# Side-chain swaps in a nanobody modelled against an archaeal acyl-CoA hydrolase

The starting design was a 119-residue nanobody (VHH) that sat with all three CDR loops against an archaeal acyl-CoA hydrolase. All structures and all changes in binding described here came from computation, not measurement. Residues are numbered sequentially along each chain, not by an antibody scheme.

Target, possibly a single domain of the enzyme: MANEDQKSWKDSYTAIERLVLPPDTNIFNALYGGRLVEWIDNVASIVSFKHSRRRTVTGSMDSIFFLSQIRMGDIVTMKGRINYVGKTTMEIEVDVFSEESLTGERKFATKAYLTYVAIDQNGKATSVPRLKLETEDDKRRFKEGEERSRERTAKLNSVKEEAKAYDLS

Starting design: QVQLVESGGGLVQAGGSLRLSCGASGTDRIASIMGWYRQASGKQRELVASIDTFLDPNYADSVKGRFTISRDNAKNTVYLQMNSLKPEDTAVYYCKALLFTRFGPRPYWGQGTQVTVSS

Predicted complex (target, then binder):
Amino acid sequence: MANEDQKSWKDSYTAIERLVLPPDTNIFNALYGGRLVEWIDNVASIVSFKHSRRRTVTGSMDSIFFLSQIRMGDIVTMKGRINYVGKTTMEIEVDVFSEESLTGERKFATKAYLTYVAIDQNGKATSVPRLKLETEDDKRRFKEGEERSRERTAKLNSVKEEAKAYDLS
Amino acid sequence: QVQLVESGGGLVQAGGSLRLSCGASGTDRIASIMGWYRQASGKQRELVASIDTFLDPNYADSVKGRFTISRDNAKNTVYLQMNSLKPEDTAVYYCKALLFTRFGPRPYWGQGTQVTVSS
């Protein structure tokens, strides 16, 4: 029986640190953007699992604006929080910081918004718990996430129409 | 238009205290990072303290234990409590906020407030 219990964003909040190692970097010792995206996706997937307690799949990832390069030996901190839920979907924000390991200098490296879809054992979308809105900050984040969700739906419908055209050709 | 307005600066004797505040107006968006920078005469602008939306602070070594940063996310307002002030804390203090807009991240700066610590 699907449970409509409300959950706090704090129940699924996830923070992970990683040291940037040589295999994570290019020949110029900069962290590969794709590796960072992989780490971001992993953090967001954990948040989605903890909130829904269902299998989840990545539905989309919004544009990411890299504010600075991350270098070998830096400490990367990633903080994942759920902002918004639809019926079967969860918007998760991942904020990324880098810290120079020898000086402790910390920079805000990027922010990402990811949408995850909860699925049942047959791979069909299934409902997620509602999000408890306890503070004015929670309410503002939910409102912003709802607007981003509308923008994503419009873009997705455009992509689906293009895919149908390919199938007909 | 987004504006940052600082207040709380002034002249204080060494060992004294001041509290700076800075509010962001002209936006509904929550600033991802808010913080304080300072620039002493003839020197480069330097970070004093910053705070993220999870209320986790970051301090320059020179102010740890003496300064406390805090913020109110609902009001988009950041505060800096400055205790045990020293003459070397004399500077113009600037508020900074990083907002994520539909066009990406945008930094905004206040016009600055003078803090003068007399010996």
């Amino acid at each position: 029986m699907a449970n409509e219990d409300q959950k706090s964003w704090k129940d699924s909040y996830t923070a992970i640190e990683r040291l940037v190692l040589p295999p994570d970097t290019n020949i110029f010792n900069a962290l590969y953007g794709g590796r960072l995206v992989e780490w971001i996706d992993n953090v967001a997937s954990i948040v989605s699992f903890k909130h829904s307690r269902r299998r989840t799949v990545t539905g989309s990832m919004d544009s990411i604006f890299f504010l600075s390069q991350i270098r070998m030996g830096d400490i990367v901190t990633m903080k994942g929080r759920i902002n918004y839920v639809g019926k079967t979907t969860m918007e998760i924000e991942v904020d990324v910081f880098s810290e120079e390991s020898l000086t402790g200098e910390r920079k805000f490296a990027t922010k990402a918004y990811l949408t995850y879809v909860a699925i049942d054992q047959n791979g069909k979308a299934t409902s997620v718990p509602r999000l408890k809105l306890e503070t004015e900050d929670d309410k503002r984040r939910f409102k912003e996430g709802e607007e981003r969700s509308r923008e994503r739906t419009a873009k997705l419908n455009s992509v689906k129409e293009e895919a149908k055209a390919y199938d007909l050709s | 238009q987004v504006q940052l307005v600082e207040s709380g600066g002034g002249l204080v004797q060494a060992g004294g205290s001041l509290r700076l505040s800075c509010g962001a107006s002209g936006t509904d968006r929550i600033a991802s990072i808010m913080g304080w920078y300072r620039q002493a005469s003839g020197k480069q602008r330097e970070l004093v303290a910053s705070i993220d939306t999870f209320l986790d602070p970051n301090y320059a070594d020179s102010v740890k234990g003496r300064f406390t940063i805090s913020r109110d996310n609902a009001k988009n307002t950041v505060y800096l409590q400055m205790n045990s002030l020293k003459p070397e804390d004399t500077a113009v203090y600037y508020c900074k906020a990083l907002l994520f807009t539909r066009f990406g991240p945008r930094p905004y700066w206040g016009q600055g407030t003078q803090v003068t610590v007399s010996s």

In CDR1, binder I30 lay against the target's helical R140 and R141, while binder S32 touched target F108 and hydrogen-bonded to K111. In CDR2, F54 rested among target W9, Y13, K79 and R81, flanked by binder D52 and D56, both salt-bridged to K79. In CDR3, L98 and F100 covered target F108, and P105 reached target F65 and L67. Each round applied swaps to the running best, initially this design.

## CDR1 and the aromatic site of CDR2

Round 1 swapped I to R at position 30 and F to Y at position 103, and computed binding went down sharply. Binder I30 had leaned on target R140 and R141, whereas F103 had made no stable contact. The variant could not be placed reliably, so there were no new contacts to explain the loss, and neither swap could be singled out. The starting design was retained.

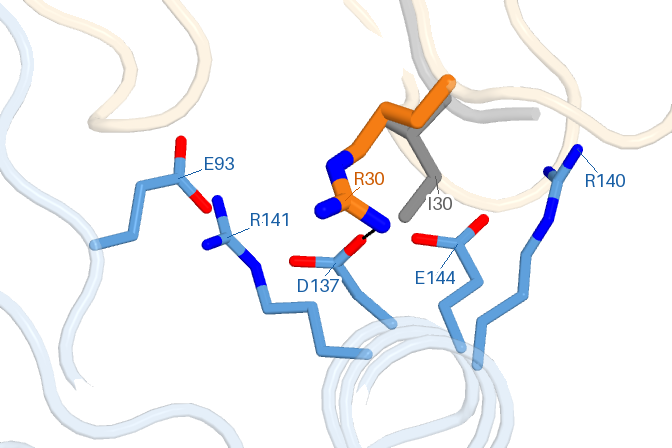
I to R at binder position 30 near target D137, R140, R141 and E144, with the old side chain in gray, the new one in orange and target residues in blue. Here and below, any dashes link polar atoms that lie close in one sampled model; the text follows the consensus of the predictions, so the two can differ.

Round 2 swapped F to Y at position 54 and was predicted to improve binding greatly. The tyrosine lay against the same target residues as the phenylalanine (W9, Y13, K79 and R81), so the contacts alone did not explain the gain. Plausibly, a ring tipped with a hydroxyl better suited a site that mixed aromatic and charged side chains. This variant became the running best.

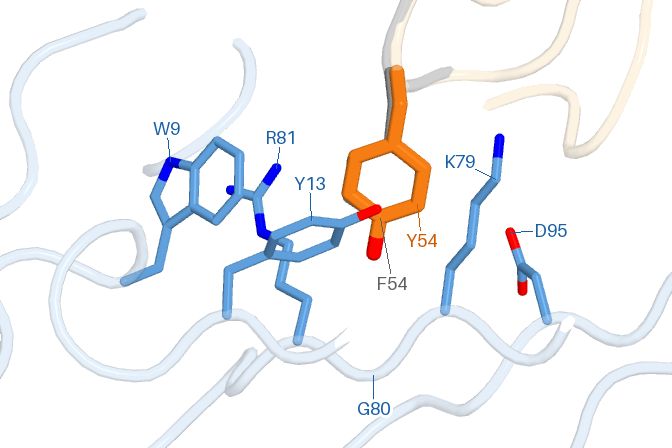
F to Y at binder position 54, among target W9, Y13, K79, R81 and D95.

Round 3 combined I to P at position 30 with Y to S at position 54, and the variant was predicted to bind far worse. Binder I30 had touched target R140 and R141 and made a backbone hydrogen bond to E144, while Y54 had occupied the site beside target W9 and Y13. No dependable complex emerged. Proline lacks a backbone NH and serine cannot fill the space of a ring, so either could have been responsible. Both were dropped.

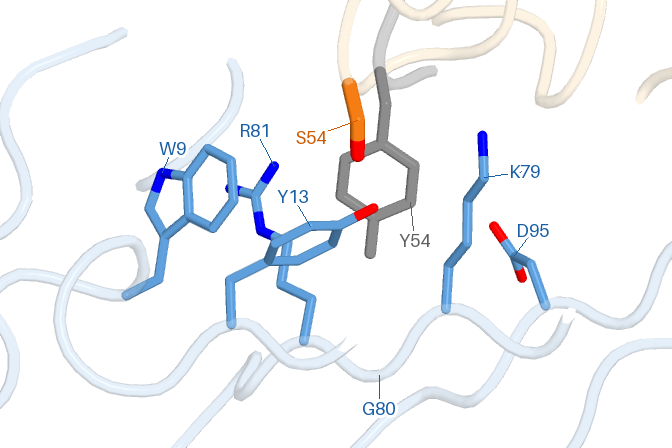
Y to S at binder position 54, shown with target W9, Y13, K79 and R81.

## The strand surface around target F108

In round 4, D to E at position 28, F to I at position 100 and G to P at position 104 together lowered computed binding steeply. Binder D28 had made a backbone hydrogen bond to target R140, F100 had rested on target F108 and K111, and G104 had grazed target F65. The variant's placement was uncertain. Removing an aromatic ring and stiffening CDR3 were both possible causes, and the running best stood.

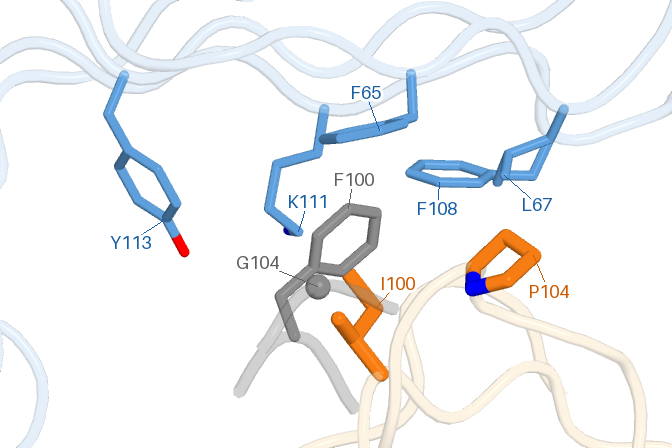
F to I at binder position 100 and G to P at position 104, near target F65, L67, F108 and K111.

Round 5 swapped Y to F at position 54, D to E at position 56 and F to Y at position 100, a set predicted to impair binding severely. Binder Y54 had sat by target W9 and Y13, D56 had paired with target K79, and F100 had covered target F108 and K111. The variant found no convincing position and was discarded. Reversing round 2 probably accounted for some of the loss, but the effects of the longer acid and the hydroxyl at position 100 could not be separated from it.

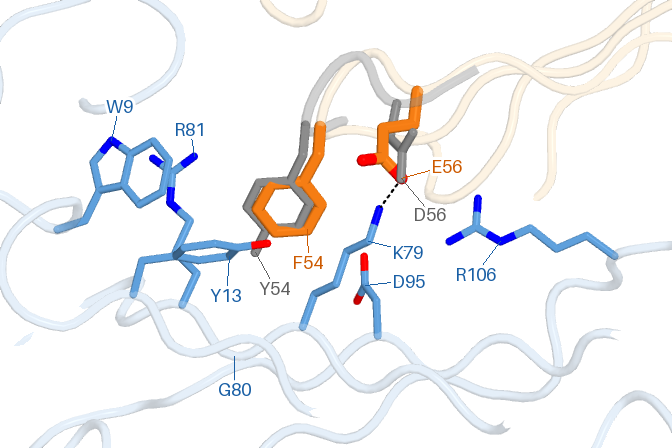
Y to F at binder position 54 and D to E at position 56, with target W9, Y13, K79, R81 and R106.

Round 6 made a single swap, S to I at position 32, and computed binding fell a long way. The serine had fitted against target F108 and hydrogen-bonded to K111, whereas the isoleucine variant had no well-defined binding mode. A branched hydrocarbon side chain cannot make that bond and may also have been too bulky for the space. Serine was kept.

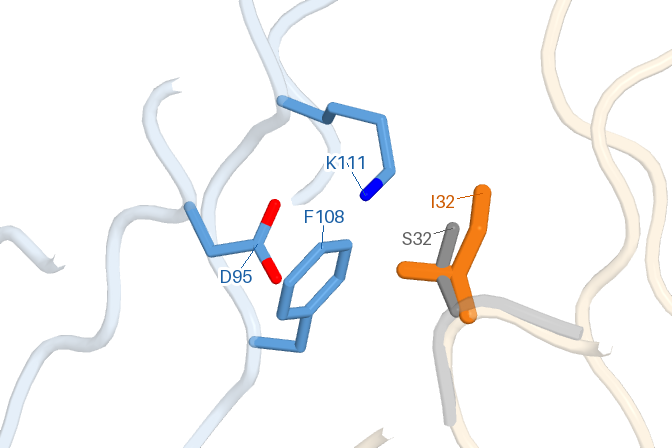
S to I at binder position 32, laid onto the earlier design's pose beside target D95, F108 and K111.

Round 7 paired I to R at position 30 with I to L at position 33, and the design was predicted to bind better. Binder L33 settled onto target F97 and F108, which isoleucine had only brushed. Binder R30 still lay against target R140 and R141 and formed salt bridges to E93 and E144, although it also approached the like charges of K111, R141 and R148. Binder R29 lost a backbone hydrogen bond to target R140. Closer packing, the new ion pairs or both may have outweighed these costs, and both swaps were carried forward.

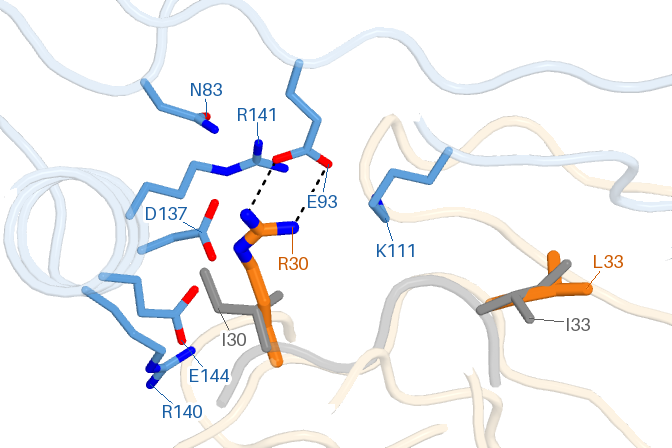
I to R at binder position 30 and I to L at position 33, with target E93, K111, R140, R141 and E144.

Round 8 introduced L to Y at position 98, F to Y at position 103 and P to H at position 107, and computed binding went up. Binder Y98 reached target K107 as well as F108, which leucine had already touched. Binder Y103 lightly met target F65 and L67, where phenylalanine had had no lasting contact, and neither residue at binder position 107 engaged the target steadily.

The nanobody also shifted. Binder L33 gained contact with target R106 and K107, and binder R29 moved away from target R148. Binder R30 lost its bridge to target E93 and traded the nearby positive charge of K111 for that of R140. The broader ring at position 98 may have helped, but its effect was not isolated. All three swaps joined the running best, which now held both swaps from round 1, suggesting that their effect depended on the surrounding sequence.

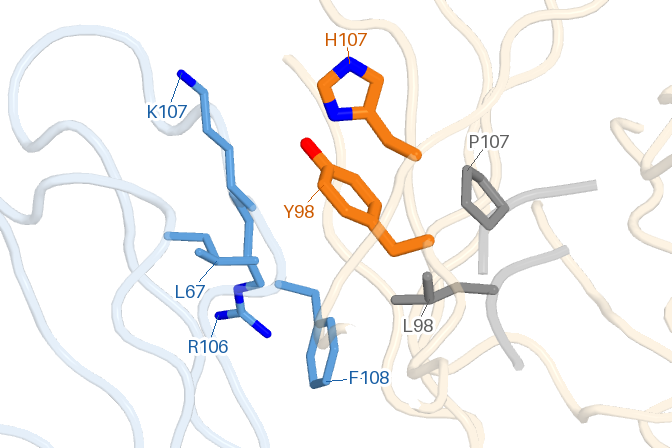
L to Y at binder position 98 and P to H at position 107, near target L67, R106, K107 and F108.

## Target K79 and the CDR3 edge

Round 9 swapped D to N at position 52 and R to K at position 102, and was predicted to impair binding greatly. Binder D52 had formed a salt bridge with target K79 and touched F97, while R102 had only skimmed target F65. The variant could not be positioned with confidence and was set aside. Loss of the negative charge seemed the likelier cause, although the swaps were not tested separately.

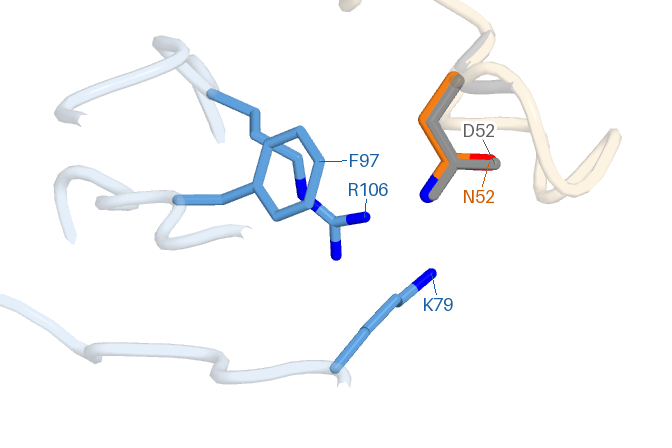
D to N at binder position 52, laid onto the earlier design's pose with target K79, F97 and R106.

Round 10 swapped R to K at position 106 of the binder and left computed binding essentially unchanged. The arginine had made glancing contact with target L67, and the lysine made none that persisted. This was consistent with a peripheral position that accepted either basic side chain. The running best kept its arginine.

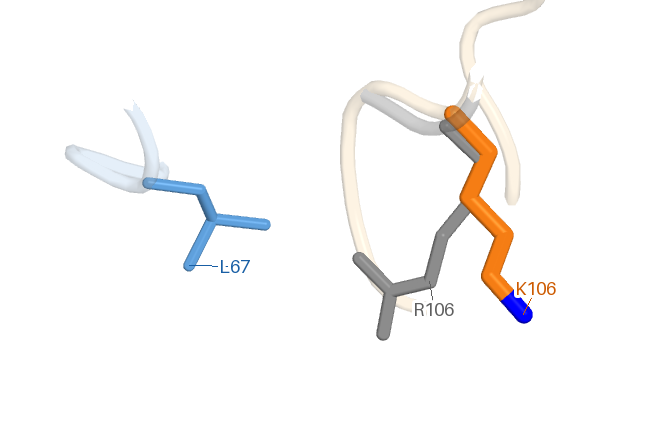
R to K at binder position 106, beside target L67.

With D to F at position 52, Y to N at position 98 and G to L at position 104, the round 11 variant was predicted to bind much worse. Binder D52 had engaged target K79 and F97, Y98 had lain across target K107 and F108, and G104 had just reached target F65 and L67. No trustworthy arrangement was found. The lost charge, the lost ring and the added bulk could each have contributed, and none of the swaps was kept.

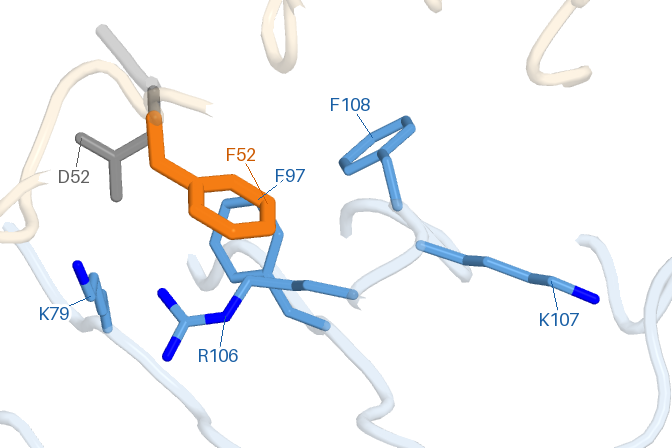
D to F at binder position 52, laid onto the earlier design's pose near target K79, F97, R106 and F108.

Round 12 swapped Y to I at position 98 and P to Y at position 105, and computed binding dropped heavily. Binder Y98 had covered target K107 and F108, and P105 had nestled among target F65, L67, F108 and A109. The new contacts could not be read because the modelled complex was unreliable. Tyrosine may have been too large for the proline's niche, or isoleucine too short to replace the ring. The running best was unchanged.

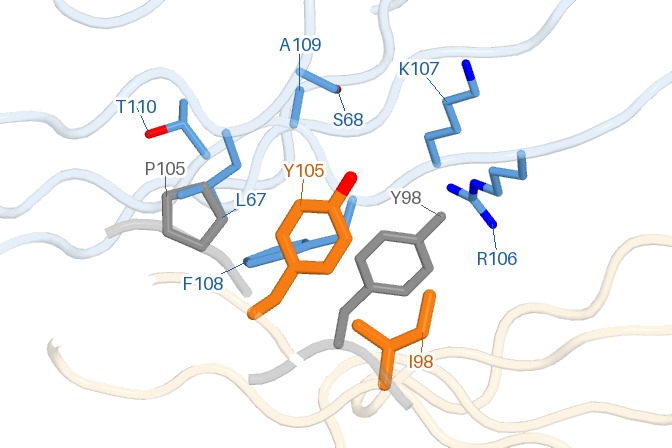
P to Y at binder position 105 and Y to I at position 98, with target L67, K107, F108 and A109.

Round 13 swapped only P to R at position 105, which was predicted to impair binding strongly. The arginine still touched target F108 and hydrogen-bonded to its backbone, but the proline's contacts with F65, L67 and A109 were gone. The hydrogen bond apparently did not make up for a compact, loop-stiffening ring on a nonpolar patch. Proline stayed.

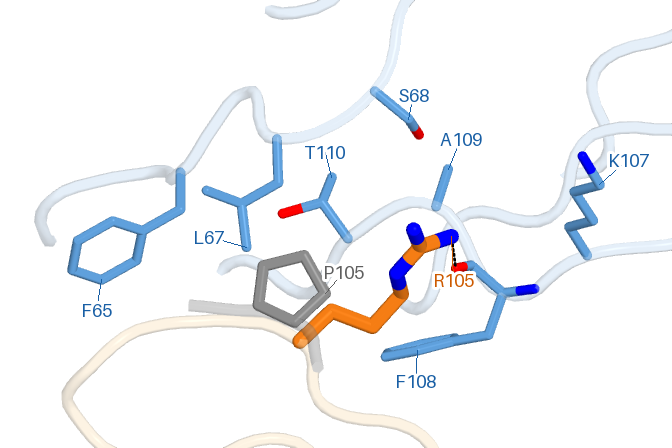
P to R at binder position 105, among target F65, L67, F108 and A109.

## The helical arginines and the base of CDR3

Round 14 swapped R to E at position 30 and T to S at position 53, and the pair was predicted to improve binding. Binder R30 had by then been bridging to target D137 while sitting near the like charge of R140. Glutamate reversed the pattern, forming salt bridges to target R140 and R141 while lying near the like charge of D137. Binder S53 kept the threonine's faint contact with target D95 but not with R141.

Elsewhere, target R106 gained hydrogen bonds with binder S50 and a salt bridge with binder D52. Better charge matching at the helix was a reasonable explanation, but the smaller residue at position 53 might also have let CDR2 settle closer. Both swaps entered the running best.

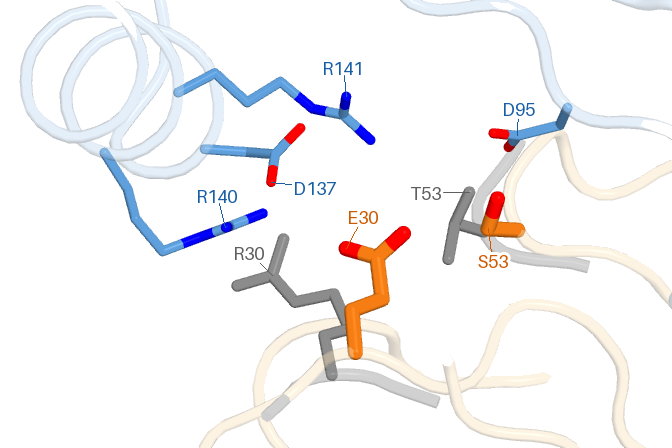
R to E at binder position 30 and T to S at position 53, with target D95, D137, R140 and R141.

In round 15, Y to K at position 98 and L to M at position 99 sent computed binding far down. Binder Y98 had rested on target K107 and F108, whereas L99 had scarcely met F108. The variant took up no clear position and was rejected. Replacing the ring with a positive charge beside target K107 was the more plausible cause, though it was not isolated.

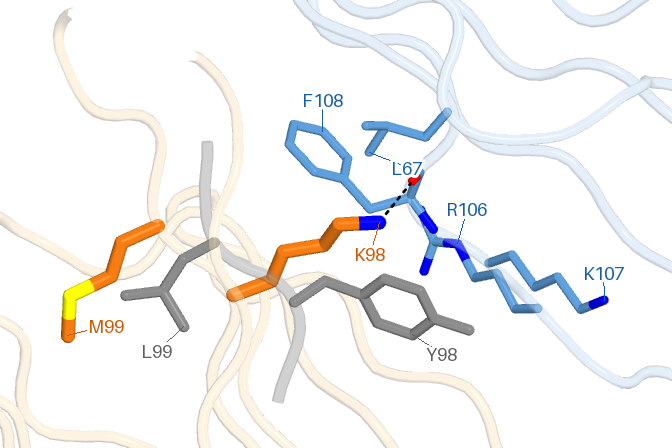
Y to K at binder position 98 and L to M at position 99, near target L67, R106, K107 and F108.

## The interface as a whole

The best design overall came from round 14 and was predicted to bind far better than the start, with a confidently modelled interface. Its altered residues were E30, L33, S53, Y54, Y98, Y103 and H107.

Final design: QVQLVESGGGLVQAGGSLRLSCGASGTDREASLMGWYRQASGKQRELVASIDSYLDPNYADSVKGRFTISRDNAKNTVYLQMNSLKPEDTAVYYCKAYLFTRYGPRHYWGQGTQVTVSS

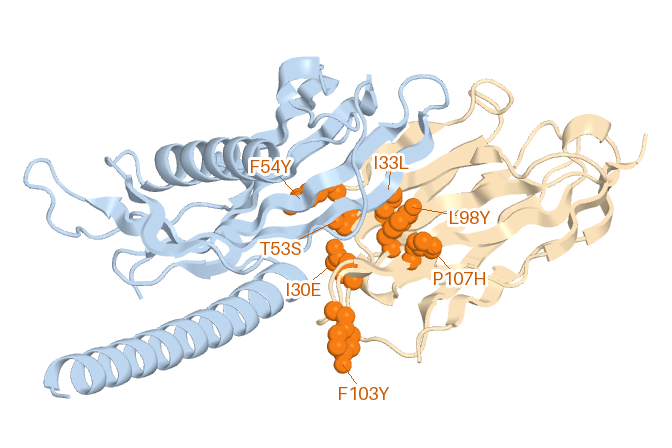
The whole final complex, with the target in pale blue, the binder in pale orange and side chains that differ from the start as orange spheres.

The predictions favored a binder that covered the target's exposed nonpolar side chains and met its basic residues with acids. The clearest preferences, each from a single swap, were tyrosine over phenylalanine at position 54 beside target W9 and Y13, small polar serine at 32 beside target F108, and proline at 105 against target F65 and L67.

Support from combined swaps was less direct. It favored aspartates at 52 and 56 for target K79, glutamate at 30 for target R140 and R141, leucine at 33 on target F97, and tyrosine at 98 and phenylalanine at 100 around target F108. The predictions argued against bulk at 32 or 105 and, more tentatively, against removing the charge at 52, losing the rings at 54, 98 or 100, or replacing the glycine at 104.